A minibinder against a Ca-activated chloride channel family protein

The target came from a Ca-activated chloride channel family protein of Pseudomonadota: MASQPIEVTEPEVTVAAPAQVRIGDPIPVTWTGTVSGNDYVTIVPLGTAEGTRESHFRVRDKQEDTLSAPSQTGLYEVRYVLDEGDRTLARTQVEVLAEDAALQSGATLEAPERAAAGSTVEIGWSVAERSADQRITIARADQAIFTWASAVKIEGEGPVSLTLPDDPGAYEIRFLDLTAQDVLARKTIAVE

The starting design was a helical minibinder of 94 residues: QSLIERLVEKLIKALEEMAEYVLAGKDNKRIYKTIENARRYAEKGFYKRVMRKADFVLMMLLEIAGEDPDLDVTDFEILIKELFEEVREEIKNQ

Predicted structure:
């Protein structure tokens, strides 16, 4: 069924935030169409009743500010809320992921699920955007992101050859961007 | 000053001292900017971001030090890794 045009409503407000963040990370928020400097931006679990105010900031005369990501994973909503009457004028969804989760970046890894200790395997990769320093590394699954047993800097196109550690165990292949200082993709591999 | 704040300050300071030793006056804007960003995150209470920045700085300094046999970073590495563990444990307790 065709719909009828709707009459003019209140000024358009927009709010934007990253689609994914990790627990404890800063969430940069931008907005347009500020109605009142006393309006606020908050983040609440998806589906939370309107008018609920948790972690927040007032918009004032700014165009951007930062929220702290919640401490529990899940789907959340960033809301721009009119101070008078607590009416939400704009919203955007944010997924809060576990610490060190790879964020959606369009990057992929192709690697075996298991391989022999000390062997060399070919690792396929793709990424939406190259940077000056991207590496494919292997580390024990519980090691910090920028710690590795071995690493290969991506210099051109096509798969990289990565030599696996001599110690068997649970490892992780990580696609890192050292320019952005972040992880683009990660995949477990059993070294046997 | 809370325990997490004290531990994070010690960690950042140890990284600054290691950087001064390893770089020995050579310019490395990426390392110093990363330390500065860690300090800003610490001031705002984003301790997991501090840990990621610290991890990056330590990796960079270890790579540089590994190319110079006259540099001995053993004491720095031990101290910083102990601080990593202490900060990680305190973050879990928050």
């Amino acid at each position: 069924m065709a719909s009828q045009p709707i009459e003019v409503t209140e000024p358009e407000v927009t709010v934007a935030a990253p689609a994914q963040v990790r627990i404890g990370d800063p969430i940069p928020v931008t907005w347009t169409g500020t109605v009142s400097g006393n309006d606020y931006v908050t983040i609440v679990p998806l589906g939370t009743a309107e008018g609920t105010r948790e972690s927040h900031f007032r918009v004032r005369d700014k165009q951007e500010d930062t929220l702290s990501a919640p401490s529990q994973t899940g789907l959340y909503e960033v809301r721009y809320v009119l101070d008078e009457g607590d009416r939400t004028l704009a919203r955007t969804q944010v997924e809060v992921l576990a610490e060190d989760a790879a964020l959606q970046s369009g990057a992929t890894l192709e690697a075996p699920e298991r391989a022999a200790a000390g062997s060399t395997v070919e690792i396929g990769w793709s990424v939406a955007e190259r940077s000056a320093d991207q590496r494919i590394t292997i580390a024990r699954a519980d090691q910090a992101i920028f710690t590795w047993a071995s690493a290969v800097k991506i210099e051109g196109e096509g798969p990289v050859s990565l030599t696996l550690p001599d110690d068997p165990g649970a490892y992780e292949i990580r696609f890192l961007d050292l320019t952005a200082q972040d992880v683009l993709a990660r995949k477990t591999i059993a070294v046997e | 000053q809370s325990l997490i704040e004290r531990l994070v300050e010690k960690l950042i300071k140890a990284l600054e001292e290691m950087a001064e030793y390893v770089l020995a006056g050579k310019d490395n804007k990426r390392i110093y900017k990363t330390i500065e960003n860690a300090r800003r995150y610490a001031e705002k209470g984003f301790y997991k971001r501090v840990m990621r920045k610290a991890d990056f700085v330590l990796m960079m300094l270890l790579e540089i030090a590994g190319e110079d046999p006259d540099l001995d970073v053993t004491d720095f590495e031990i101290l910083i890794k102990e601080l990593f563990e202490e900060v990680r444990e305190e973050i879990k307790n928050q």

The site lay mostly on target loops. It combined a hydrophobic patch (F146, W148 and L178), accessible backbone at I145 and F146, and the acidic residues D25, E99 and D100, while strands contributed R22, R135, Q181 and D182. The binder met it chiefly with helix 3, assisted by helix 2 and the loop between them. All structures and binding outcomes described here were predicted, not measured.

The first mutant carried D55R. In helix 3, binder D55 had hydrogen-bonded to the backbone of target I145 and F146 and rested against F146. With D55R, the binder was predicted to grip the target far worse than the starting design. No reliable bound arrangement emerged. Arginine, a long hydrogen-bond donor, probably could not stand in for a short acceptor so close to the target backbone.

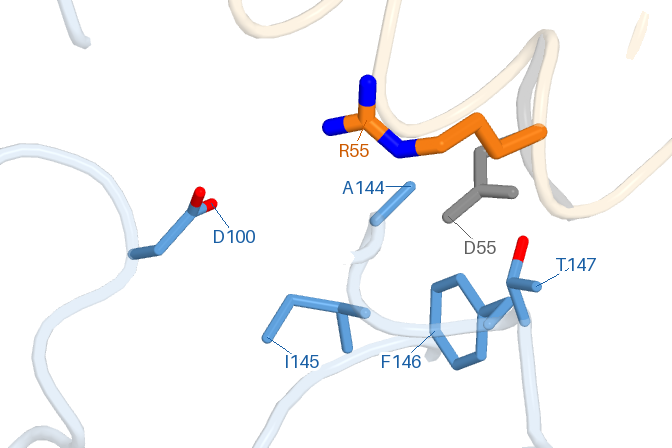
D55R on the earlier design's pose near target I145, F146 and T147, with the old side chain gray, the new one orange and target residues blue. Only one of the repeated predictions is pictured each time, with dashes for its possible hydrogen bonds; the text goes by what most predictions agree on, which may be fewer bonds.

The next mutant combined R30T and F46R. Binder R30, in helix 2, had grazed target D133, L178 and Q181, while F46, in the loop, lay against target D25, P26, T66 and S68. For this variant, predicted affinity stayed about level, and the starting design was retained. R46 formed salt bridges with target D25 and E99 and hydrogen bonds to the I23 and G24 backbone. Binder K48 and R52, however, lost their bridges to target E99 and D100, so gains and losses may have cancelled.

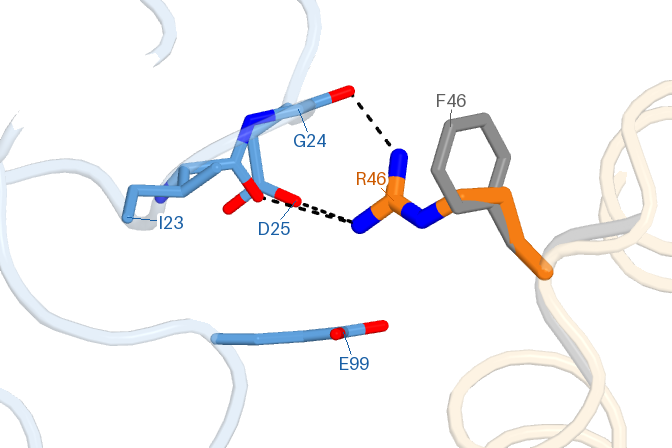
F46R near target I23, G24, D25 and E99, with the old binder laid onto the new pose.

F76S changed a helix 4 residue that had no persistent contact with the target. Once it was in the sequence, computed affinity was essentially unchanged, and the substitution was not kept. Serine made no lasting contact either, consistent with a position outside the interface.

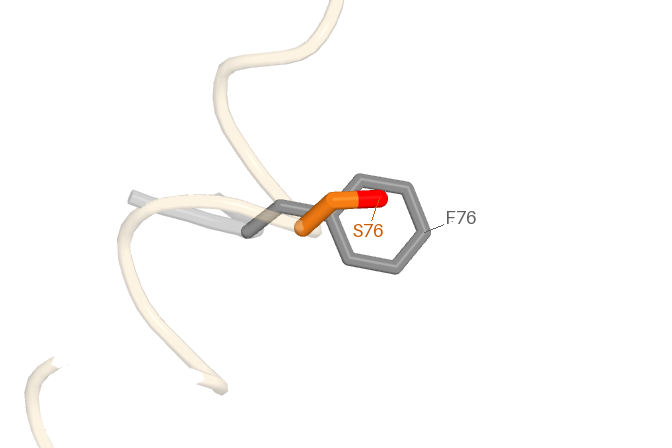
F76S, with no target residue close enough to be drawn.

D55L put leucine in place of the aspartate that bonded to the backbone of target I145 and F146. Modelled affinity afterward stood far below that of the starting design. The binder could not be placed with confidence. Leucine resembles aspartate in shape, which suggested that packing against F146 was insufficient without a polar group.

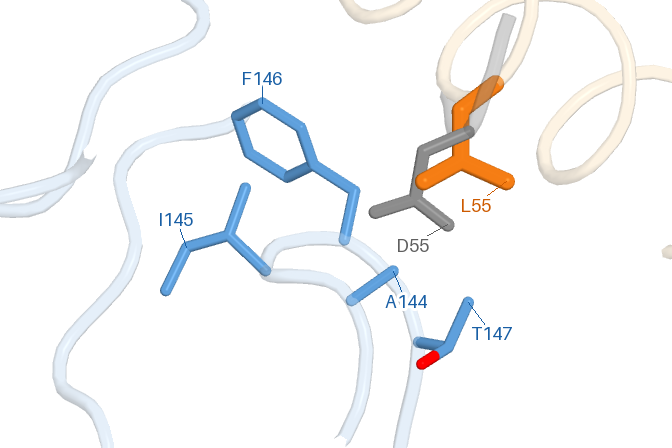
D55L beside target A144, I145, F146 and T147.

F56Q replaced a helix 3 ring that nestled against target F146, L178 and Q181. This substitution was expected to lower affinity sharply. The model gave no dependable complex, probably because a flexible polar amide covers a hydrophobic patch poorly.

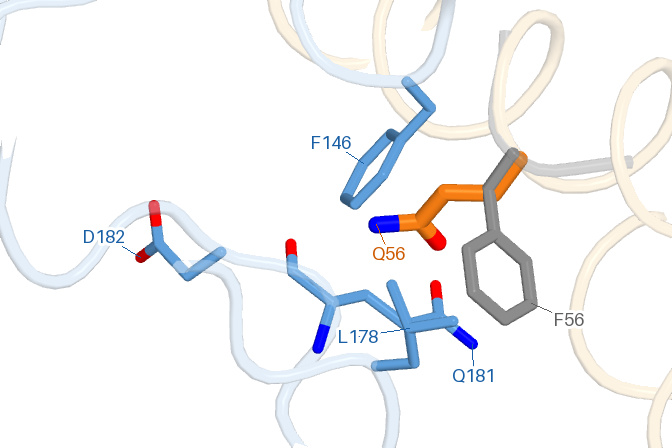
F56Q on the earlier design's pose, with target F146, L178, Q181 and D182.

K53E reversed the charge of a helix 3 residue that hydrogen-bonded to target Q181. With K53E, the predicted grip was far weaker, and the binding geometry was uncertain. Glutamate cannot donate a hydrogen bond as lysine does, and its charge may also have suited this acidic site poorly.

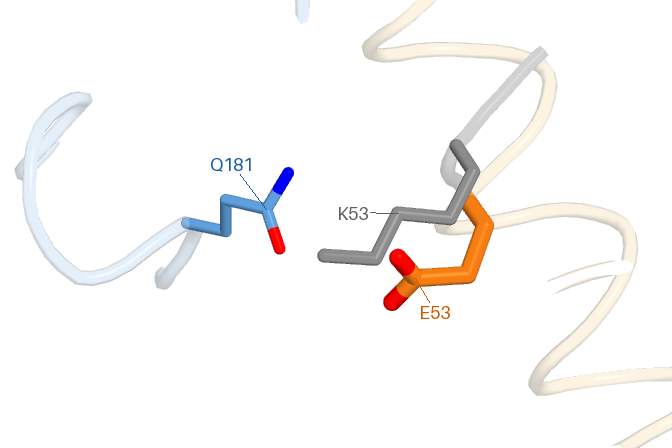
K53E beside target Q181.

R52Y and M59F were made together in helix 3. Binder R52 had formed salt bridges with target D100 and D182 while lying near the like-charged R22, and binder M59 had leaned on target W148 and L178. For this mutant, predicted affinity fell relative to the starting design. No convincing complex was obtained. Either ring might have crowded the interface, but their effects could not be separated.

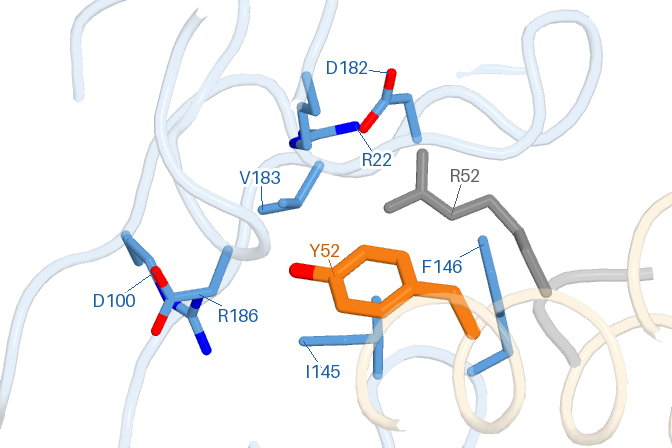
R52Y among target residues including R22, D100, F146 and D182.

R88L altered a helix 4 residue that only brushed target A144. Once leucine was in place, computed affinity was higher, and this mutant became the best design so far. L88 itself had no stable target contact. Elsewhere, binder Y41 gained a hydrogen bond to target D25, and binder F46 shifted from target D25, P26 and S68 toward I23 and G24. The benefit may have been indirect, and the contacts did not clearly explain it.

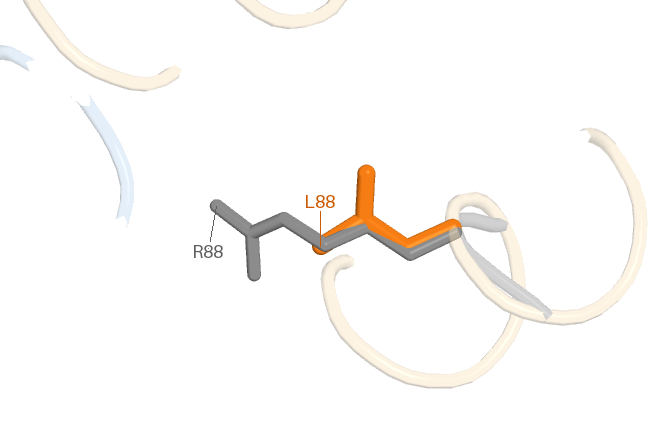
R88L, with the old binder laid onto the new pose and no target residue near enough to draw.

R52Q and D55E were then added to the R88L design. There, binder R52 touched target I145 and F146 and paired with D182, still close to R22, while binder D55 held its backbone hydrogen bonds and lay against target A144 and F146. Predicted affinity after both substitutions stood about level with that of the best design so far, and neither was kept. Q52 touched target I145 and hydrogen-bonded to the Q181 backbone. E55 kept the packing but lost the backbone bonds, so a gain at one position may have offset a loss at the other.

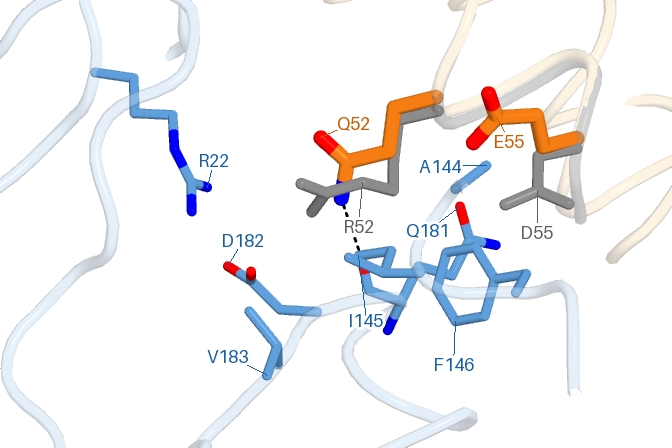
R52Q and D55E with target R22, A144, I145, F146, Q181 and D182.

D55E was next made alone in the R88L design, lengthening the side chain that bonded to target I145 and F146 by one methylene group. It was expected to lower affinity greatly, and no trustworthy pose was found. Charge alone therefore seemed insufficient, with aspartate's shorter reach better matched to the backbone. The comparison also implied that R52Q had made glutamate tolerable, perhaps through its own backbone bond or by relieving repulsion from target R22.

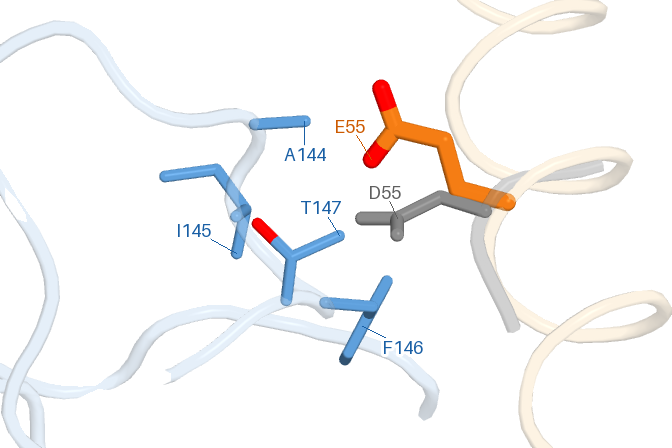
D55E beside target A144, I145, F146 and T147.

Another mutant paired Y41A with F56N. Binder Y41, in helix 2, had hydrogen-bonded to target D25, and binder F56 had covered target F146, L178 and Q181. With these substitutions, the binder was modelled as gripping far worse, and its placement was unresolved. As with F56Q, a polar amide on the hydrophobic patch was a plausible cause, although Y41A may have contributed.

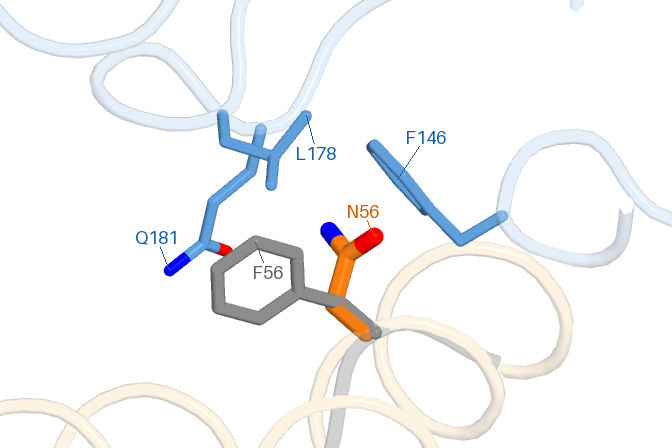
F56N on the earlier design's pose, with target F146, L178 and Q181.

K48A and I64T both lay in helix 3. Binder K48 had made a backbone hydrogen bond with target E99 and had packed and formed a salt bridge with D100, whereas binder I64 had no regular target partner. For this variant, predicted affinity fell below that of the best design so far. Neither new residue held on to the target, and binder F46 and R52 lost packing against target I23, G24 and F146. Removing the lysine probably loosened this edge, though an effect of I64T on the helix could not be excluded.

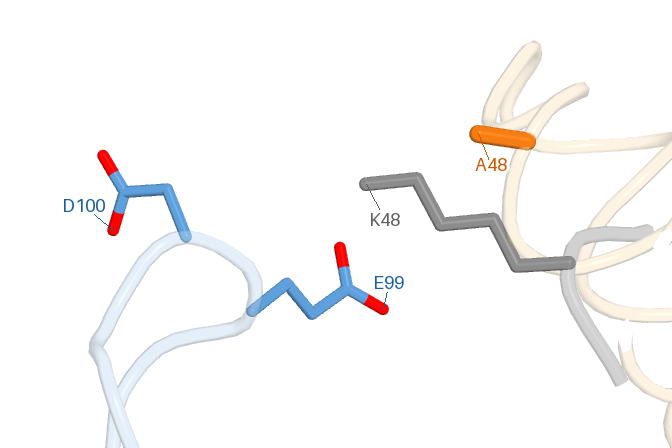
K48A beside target E99 and D100.

T34Y enlarged a helix 2 residue that hydrogen-bonded to target Q181. Once tyrosine was in the sequence, computed affinity was much lower. No well-defined complex formed in the model. The ring was probably too large for a place where binder K53 and F56 also converged on target Q181.

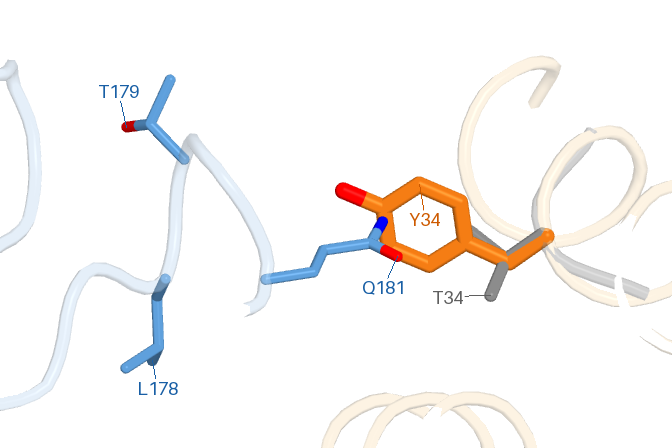
T34Y on the earlier design's pose, near target L178, T179 and Q181.

R52H and G66A were introduced together in helix 3. Binder R52 had bridged to target D182 and touched I145 and F146 near R22, while binder G66 had no sustained target contact. Predicted affinity afterward stood far above that of the best design so far, and both substitutions were carried forward with R88L. H52 lay against target F146 and hydrogen-bonded to the Q181 backbone, A66 stayed clear of the target, and binder R49 lost its salt bridge to target D25. Histidine, being mostly neutral, may have eased repulsion from R22, and alanine may have steadied the helix, but neither was tested alone.

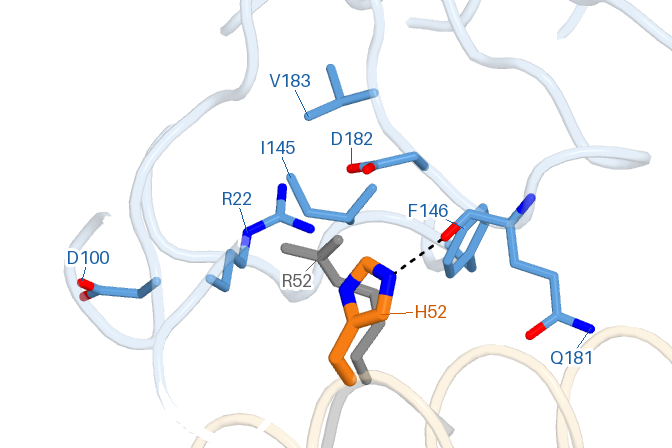
R52H among target residues including R22, F146, Q181 and D182.

F46W and F56V were tried on this new background. Binder F46 had rested on target I23, G24 and E99, and binder F56 on target F146, L178 and Q181. The pair was expected to lower affinity severely, and it yielded no credible pose. Valine, though hydrophobic, may have been too short to span the patch, or tryptophan too bulky for the loop.

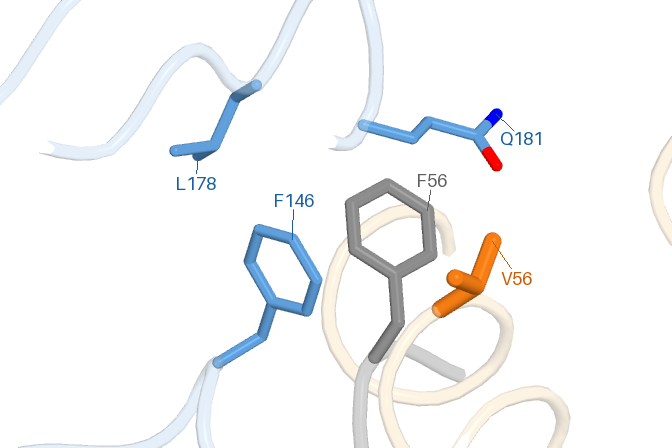
F56V beside target F146, L178 and Q181.

K48L replaced the lysine that lay against target E99 and D100, with a backbone hydrogen bond to the former and a salt bridge to the latter. With K48L, the binder was predicted to grip worse than the best design so far. Leucine preserved the packing and backbone bond but not the salt bridge. Binder K44 also lost its hydrogen bond to the target G24 backbone, although binder R49 regained its bridge to target D25. Positive charge thus appeared useful at position 48.

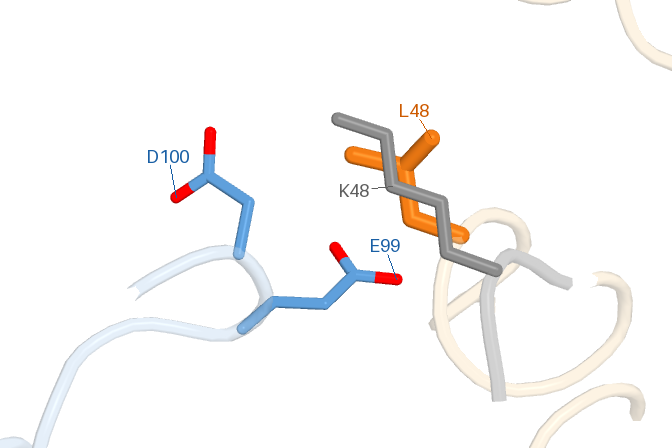
K48L beside target E99 and D100.

The best design overall carried R52H, G66A and R88L and was predicted to bind far better than the start, with a confidently modelled interface: QSLIERLVEKLIKALEEMAEYVLAGKDNKRIYKTIENARRYAEKGFYKRVMHKADFVLMMLLEIAAEDPDLDVTDFEILIKELFEEVLEEIKNQ

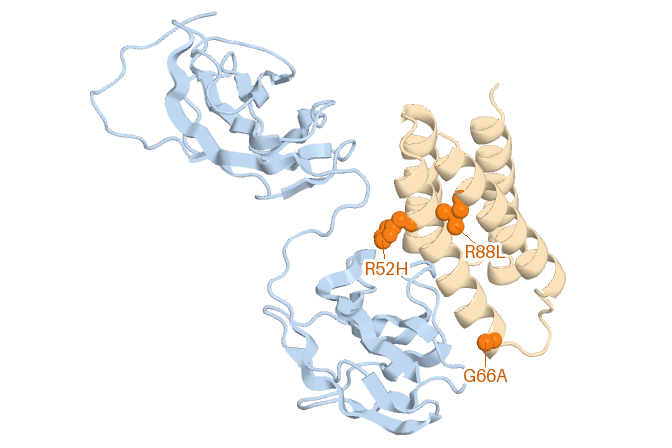
The final complex, with the target pale blue, the binder pale orange and the side chains that differ from the start as orange spheres.

The predictions favored a binder anchored by helix 3, with phenylalanine at 56 over target F146 and L178, aspartate at 55 against the target I145 and F146 backbone, and lysine at 48 beside target E99 and D100. Around target Q181, they favored a small threonine at 34 and lysine at 53. At 52, a largely neutral side chain able to bond to the Q181 backbone appeared suitable, with histidine faring best in the company of alanine at 66. Leucine was preferred to arginine at 88, outside the interface. Binder Y41, K44, F46, R49, M59 and E63 completed the contact surface, although their individual contributions were not isolated.

The predictions disfavored polar and possibly smaller side chains at 56, a bulky ring at 34, an acid at 53 and loss of charge at 48. They also disfavored replacing binder D55, where even glutamate was tolerated only alongside R52Q.